Student: The target is a polyketide cyclase from Actinomycetota: MIEVVREREIEAAPAEVWDVVAAPERAPEWFAFADRVEVLDGEGVGQRQRQHGRWGKRSAEVDREITEYDAPRRYAWRHLAERLDGRPAPVFARTTRFEISLAPHGTGTLVRLRSAQEPASAVKALVMRAFGTRDVASAMDRSLDRLAALFRPA

The starting nanobody, numbered sequentially along its chain, is: QVQLQESGGGLVQAGGSLRVSCAASGRTSGIAVMAWFRQAPGKEREFLAAMSWGGETKYGDSVRGRFTISRDYAKNSVDLQLDGLRPEDTAVYYCAAAATDDSGSQYDTTFYWGQGTQVTVSS

This is the structural model for those sequences.
Amino acid sequence: MIEVVREREIEAAPAEVWDVVAAPERAPEWFAFADRVEVLDGEGVGQRQRQHGRWGKRSAEVDREITEYDAPRRYAWRHLAERLDGRPAPVFARTTRFEISLAPHGTGTLVRLRSAQEPASAVKALVMRAFGTRDVASAMDRSLDRLAALFRPA
Amino acid sequence: QVQLQESGGGLVQAGGSLRVSCAASGRTSGIAVMAWFRQAPGKEREFLAAMSWGGETKYGDSVRGRFTISRDYAKNSVDLQLDGLRPEDTAVYYCAAAATDDSGSQYDTTFYWGQGTQVTVSS
């Protein structure tokens, strides 16, 4: 299991933060992994979505399924398929999960982002640790910074 | 782009030790991981050990505690020390390397294989 976790205190109540992070159409406002997220079908747990973004120099699509939807505390998904430049991505992980957790903290919210991946092989695990986890952590930090900026007083 | 050459195989008695080495040449600057595998006649290729450029190691379950992967900076090689050898360790031992291009992305990884070195363990 390869896990990346980043946290940030956000100056907004959990319900206010929830309205941003659990709305796929609002992902471009904060979520550094995605230029766009579209709903394919369904609602709540089991909803299928398509995430569009970039991985390195390549265009990336991720089909994902919502696995947790517990407003205003937890929003999570698993990857169903990954594509680079329209073609199936090289398989590095057998499973990939992403989790957003919100907890009250003072008058604001502690936001936790968690990525969890099961590597497909021992060699791939070492490649992922050498290159992948730093990219994920950086994107999480950028996401949390942008999220915090949405709630900062003008 | 990367060439791998194994050496150090041979015949050894059960309970003995042997060191196999893998020298990398060509465009080696992109190598992120080097690994050892083996293949006995009629069997699938089996993962033994891997080392990342930063020194992190992984071992296969069947060889944990008996085999040790290491780097030899003087010879620019990655070695596998084989201890406590048994007749069932008889196989061709292969070196592999995972290398990325200039992008540094894991998704641009190419895998390279050596031609192998024979290890034979007599009873």
């Amino acid at each position: 299991m390869i896990e990346v976790v980043r946290e940030r205190e956000i100056e907004a109540a959990p319900a206010e933060v929830w309205d941003v992070v659990a709305a796929p159409e609002r992902a471009p406002e904060w979520f550094a992994f995605a230029d766009r997220v579209e709903v394919l079908d369904g609602e709540g747990v089991g909803q299928r979505q398509r995430q569009h973004g970039r991985w390195g120099k390549r265009s990336a699509e991720v089909d994902r399924e919502i696995t947790e939807y517990d407003a205003p505390r937890r929003y999570a998904w698993r990857h169903l398929a990954e594509r680079l430049d329209g073609r199936p991505a090289p398989v590095f992980a057998r499973t990939t999960r992403f989790e957003i957790s919100l907890a009250p903290h003072g008058t604001g919210t502690l936001v936790r982002l968690r990525s969890a991946q099961e590597p497909a092989s021992a060699v791939k695990a070492l490649v992922m640790r050498a290159f992948g986890t730093r990219d994920v952590a950086s994107a999480m930090d950028r996401s949390l910074d942008r999220l915090a900026a949405l709630f900062r007083p003008a | 782009q990367v060439q791998l050459q194994e050496s150090g195989g041979g015949l050894v008695q059960a309970g003995g030790s042997l060191r196999v080495s893998c020298a990398a040449s060509g465009r080696t600057s992109g190598i992120a991981v080097m690994a050892w595998f083996r293949q006995a006649p009629g069997k699938e290729r089996e993962f033994l050990a891997a080392m990342s450029w930063g020194g992190e190691t992984k071992y296969g379950d069947s060889v944990r505690g008996r085999f040790t992967i290491s780097r030899d900076y003087a010879k620019n090689s990655v070695d596998l020390q084989l201890d406590g050898l048994r007749p069932e360790d008889t196989a061709v031992y292969y070196c592999a390397a995972a290398a990325t291009d200039d992008s540094g992305s894991q998704y641009d990884t190419t895998f390279y294989w050596g031609q192998g070195t024979q290890v034979t363990v007599s009873s």

Tutor: All structures and binding effects here are computed rather than measured, and may be mistaken.

Student: What does W53R/Q106Y do?

Tutor: Predicted affinity increases, making this mutant the reference. In CDR3, Q106 lies against the target's F92 and M128. Tyrosine keeps both and reaches F131 and G132 on the target's helix, so its ring probably suits this hydrophobic patch. Nearby, the binder's Y107 gains a hydrogen bond to the target's E82. Position 53 in CDR2 has no steady contact either way, though its contribution can't be separated out.

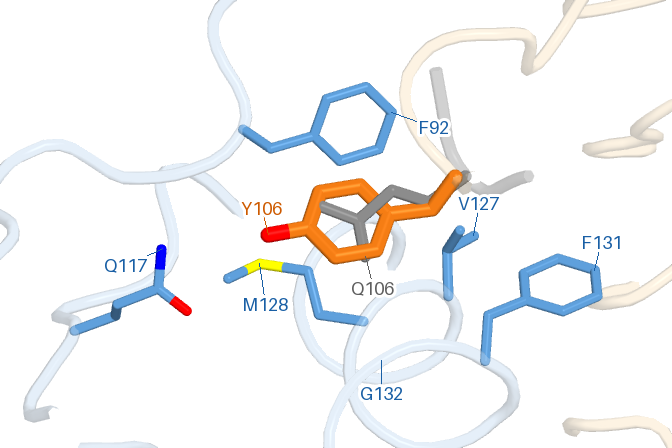
Q106Y beside F92, M128, F131 and G132, with the old side chain gray, the new one orange and target residues blue. Only one of the repeated predictions is pictured each time, with dashes for its possible hydrogen bonds; the text follows the consensus of the predictions, so the two can differ.

Student: And T100W/Y107D, both in CDR3?

Tutor: Predicted binding is greatly reduced, with no reliable placement of the nanobody. In the reference, T100 rests on the target's F131, and Y107 on its W55, L84, A89, P90 and F92. Aspartate would bring a charge to that greasy surface, near the acidic E82, while tryptophan might crowd F131.

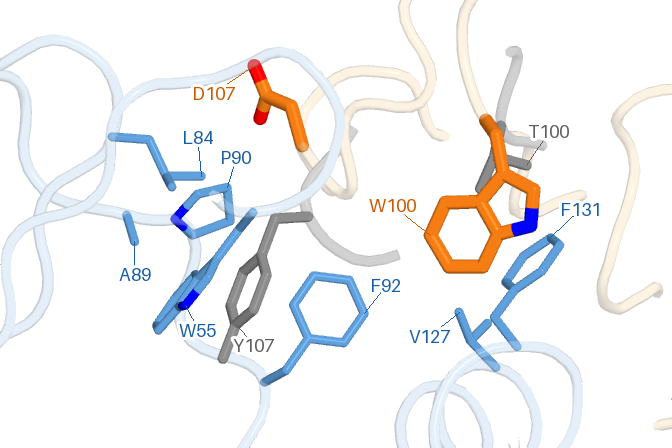
T100W/Y107D overlaid on the reference pose, with target W55, L84, F92 and F131.

Student: What about V33T/S103N?

Tutor: This mutant is far inferior by the score and has no trustworthy pose. V33 in CDR1 sits on V123, L126 and V127 of the target's helix. Threonine has a similar shape but puts a hydroxyl among those hydrocarbons, a plausible cost. S103 in CDR3 only grazes the target's G56, though its swap could matter too.

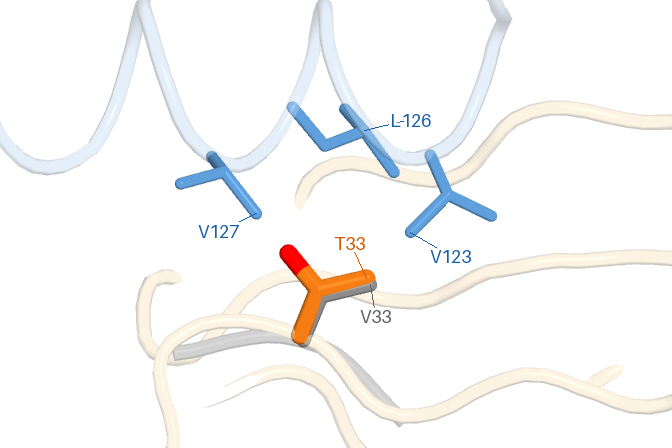
V33T overlaid on the reference pose, with target V123, L126 and V127.

Student: How does E56K/Y107L fare?

Tutor: Predicted affinity is lower. E56 in CDR2 lies against the target's L126 and forms a salt bridge with R129; lysine loses the bridge and hardly reaches L126. Leucine at 107 keeps the target's W55 and L84 but gives up A89, P90, F92 and the bond to E82. Either the reversed charge or the smaller side chain could be responsible.

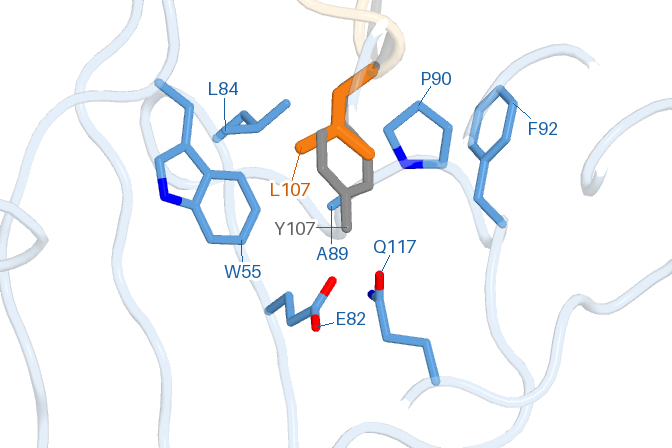
Y107L with target W55, E82, L84, P90 and F92.

Student: What happens with A32I/V33I in CDR1?

Tutor: Predicted affinity decreases. Position 32 meets the target's F131 either way, while I33 trades V123 for A130. The binder's framework F47 moves from V123 to L126, and its S52 and E56 come off L126. The extra bulk seems to shift the nanobody's seat on the helix.

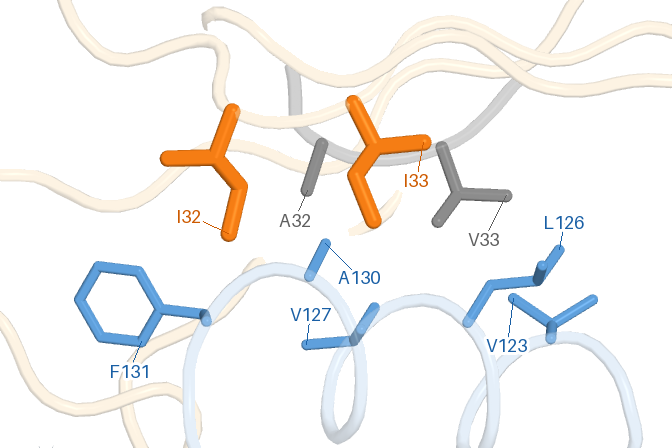
A32I/V33I with target V123, L126, V127, A130 and F131.

Student: And G104Y/Y106R in CDR3?

Tutor: Predicted binding is sharply reduced, and the model can't settle on a complex. Arginine would put a charge where Y106 covers the target's F92, M128 and F131. G104 only brushes the target's D135, but the loop may need glycine's flexibility or small size.

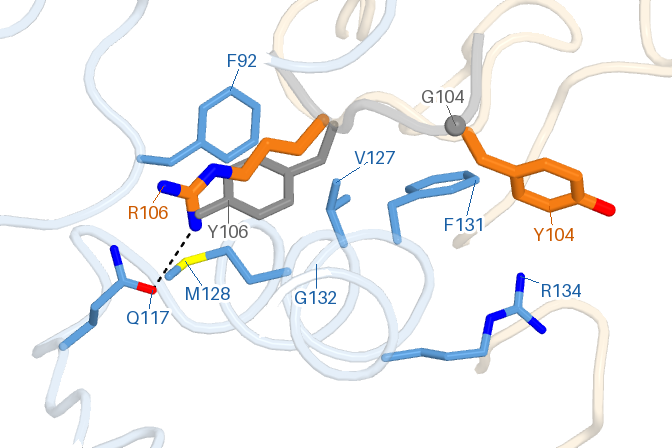
G104Y/Y106R with target F92, M128, F131 and R134.

Student: What comes of K58P/Y107G?

Tutor: Predicted affinity is much lower, with no dependable pose. Glycine removes the ring that lies on the target's W55, L84 and F92. The binder's K58 in CDR2 rests on the target's A122 and L126, and proline could distort the backbone there.

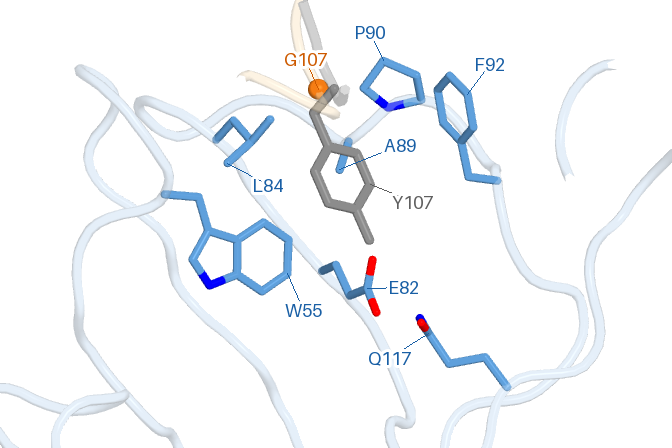
Y107G overlaid on the reference pose, with target W55, L84, P90 and F92.

Student: How about K58V/D108N?

Tutor: Predicted binding is essentially unchanged, so the reference stays. Valine keeps the target's A122 and L126 and removes a positive charge near R129. In CDR3, D108's salt bridge to the target's R58 becomes a hydrogen bond from asparagine. A gain and a loss may cancel, or both swaps may matter little.

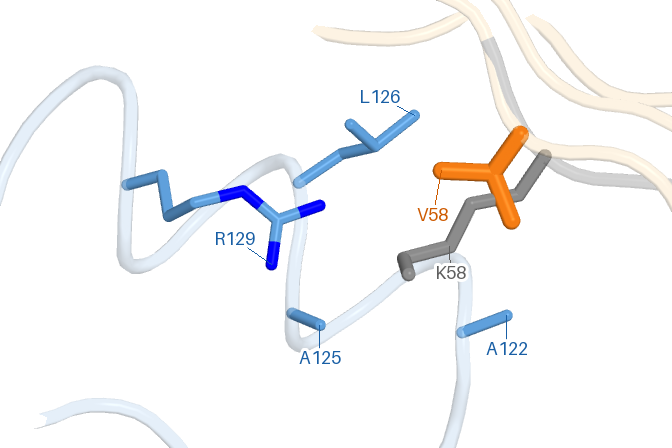
K58V with target A122, L126 and R129.

Student: What does M51E/S52Y do in CDR2?

Tutor: Predicted affinity stays about level, and neither swap is kept. Position 51 loses its faint touch on the target's L126, and Y52 reaches R129 and A130 where serine met L126. The binder's V33 gains A130 but loses V123 and V127, so contacts appear to be redistributed along the helix without net benefit.

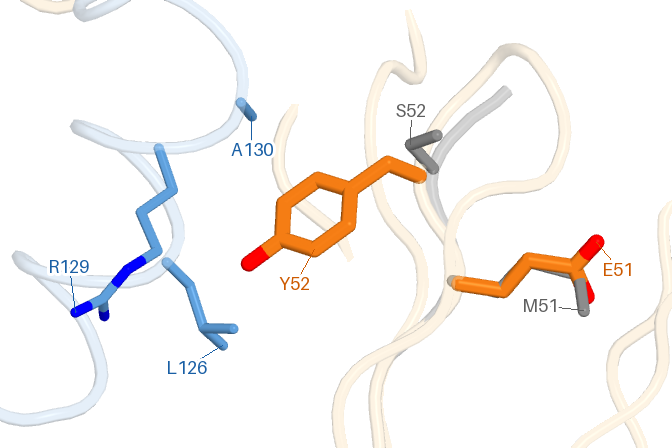
M51E/S52Y near target L126, R129 and A130, with the old binder overlaid on the new pose.

Student: And A35S/M51V?

Tutor: This mutant is superior by the score and becomes the reference. Before and after, position 35 in CDR1 only skims the target's V123, and position 51 its L126. The contacts don't explain the gain.

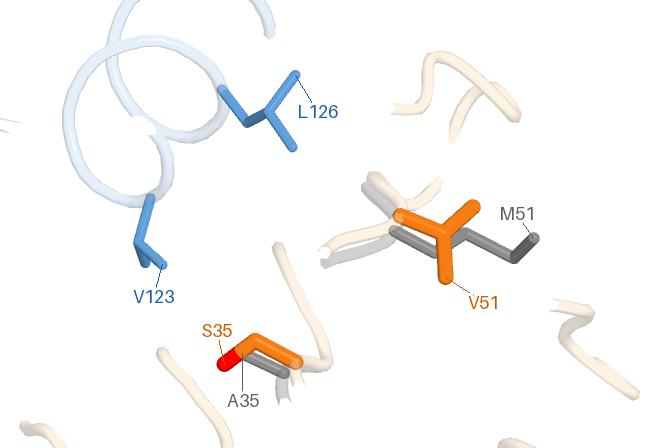
A35S/M51V with target V123 and L126.

Student: What about Y106W/D108T?

Tutor: Predicted binding is about the same, so the reference stands. W106 keeps the target's F92, F131 and G132 and trades M128 for W55. T108 loses the salt bridge to the target's R58. The binder's Y107 leaves E82, A89 and P90 but hydrogen-bonds to the backbone of the target's W55 and G56. Another aromatic seems acceptable at 106, with the rearrangement perhaps offsetting the lost bridge.

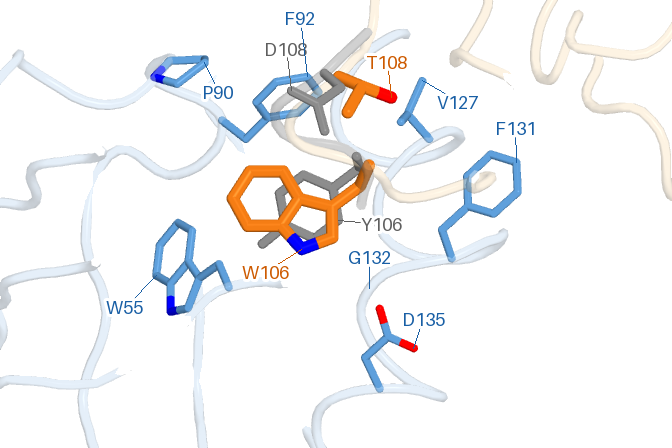
Y106W/D108T with target W55, F92, F131 and G132.

Student: How does Y107W/D108E turn out?

Tutor: Predicted affinity is higher, and this is the new reference. Glutamate keeps the salt bridge to the target's R58, and its longer chain also lies against that arginine. W107 retains the target's W55 and L84 but loses A89, P90, F92 and the E82 bond, while the binder's T109 picks up F92.

Student: Doesn't leucine at 107 have those same partners?

Tutor: It does, so the partners alone don't decide the outcome. Tryptophan's broad ring may cover them better, but the companion swaps differ, and E108 could account for the gain.

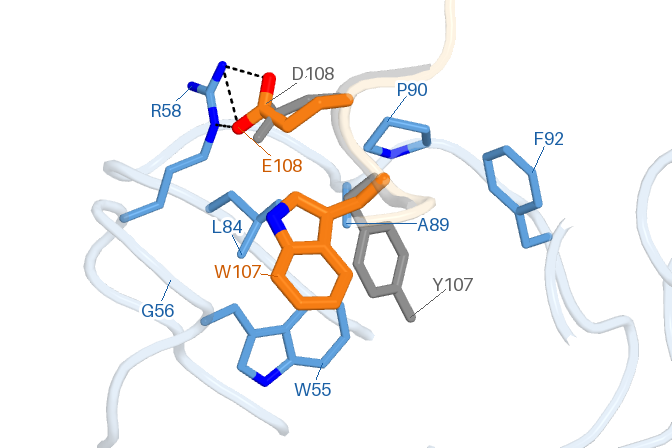
Y107W/D108E with target W55, R58, L84 and F92.

Student: What happens with G104L/F111I in CDR3?

Tutor: Predicted affinity decreases steeply, and no convincing complex emerges. F111 spans the target's F92 and K124, which the shorter isoleucine may not manage. G104 just grazes the target's F131, yet this is again a collapse in a mutant that replaces it, so the glycine may matter for loop shape.

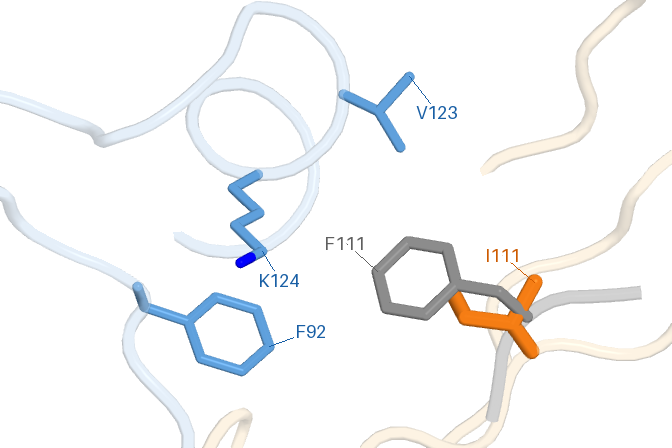
F111I with target F92, V123 and K124.

Student: And R53W/Y106G?

Tutor: By the score it is far inferior, with no credible pose. Glycine strips away the ring covering the target's F92, M128, F131 and G132. That is the likelier cause, since R53 has no steady contact and the starting design finds a pose with W53.

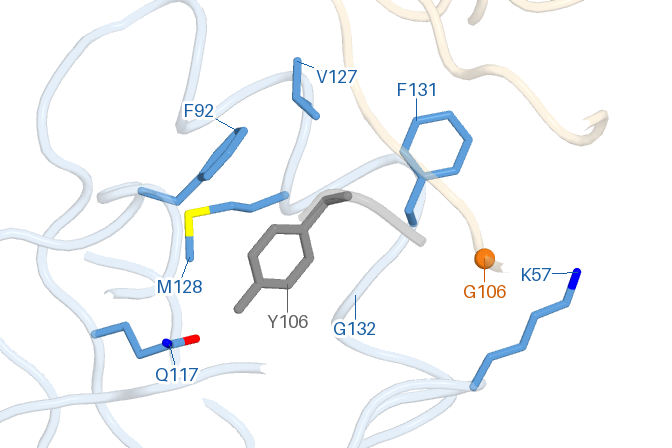
Y106G overlaid on the reference pose, with target F92, M128, F131 and G132.

Student: What about V33F/S52L?

Tutor: Predicted binding is heavily reduced, leaving the placement uncertain. Both swaps add bulk against the target's helix, where V33 meets V123, L126 and V127, and S52 meets L126. An earlier mutant accommodates tyrosine at 52, so I suspect crowding by F33, though it is not tested alone.

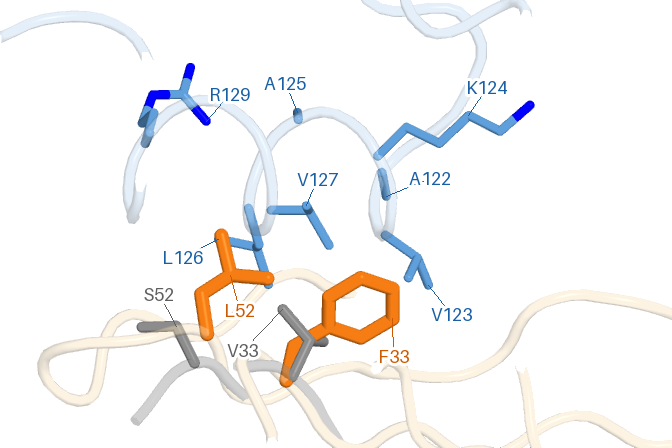
V33F/S52L overlaid on the reference pose, with target V123, L126 and V127.

Student: How does R53V/Y106L do?

Tutor: Predicted affinity is lower. Position 53 still has no steady partner. L106 keeps the target's F92, M128 and F131 and trades G132 for V127, and the binder's D101 gains a salt bridge to the target's K57. Leucine may fill this patch less well than a flat ring, although losing R53 could contribute indirectly.

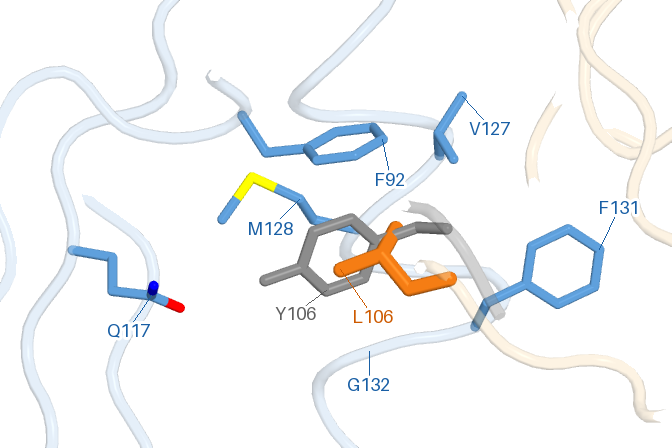
Y106L with target F92, V127, M128 and F131.

Student: Which design is best overall?

Tutor: The reference carrying A35S/M51V/W53R/Q106Y/Y107W/D108E. Its predicted affinity is much higher than the starting design's, with moderate confidence in the modelled interface. Its sequence is: QVQLQESGGGLVQAGGSLRVSCAASGRTSGIAVMSWFRQAPGKEREFLAAVSRGGETKYGDSVRGRFTISRDYAKNSVDLQLDGLRPEDTAVYYCAAAATDDSGSYWETTFYWGQGTQVTVSS

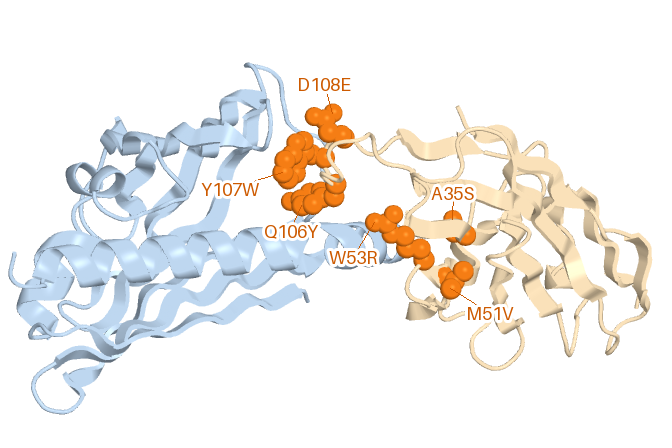
The final complex, with the target pale blue, the binder pale orange and side chains that differ from the start as orange spheres.

Student: What does this target want from a binder?

Tutor: The predictions favor hydrophobic cover of the target's helix from A122 to G132 and of the neighboring W55, L84 and F92. In the binder, that means an aromatic at 106 against F92 and F131, another at 107 against W55 and L84, and F111 across F92 and K124. Along the helix, they favor a compact valine at 33, supported by A32, F47 and T100. Acidic side chains at binder positions 56 and 108 pair with the target's R129 and R58, though the bridge from 108 can be lost at no net cost in some combinations. The best design also carries S35, V51 and R53, for reasons the contacts leave open.

Because every mutant pairs two swaps, the warnings are inferences. The predictions disfavor charge or glycine at binder positions 106 and 107, a polar or bulkier residue at 33, lysine at 56, proline at 58 and large side chains in place of G104.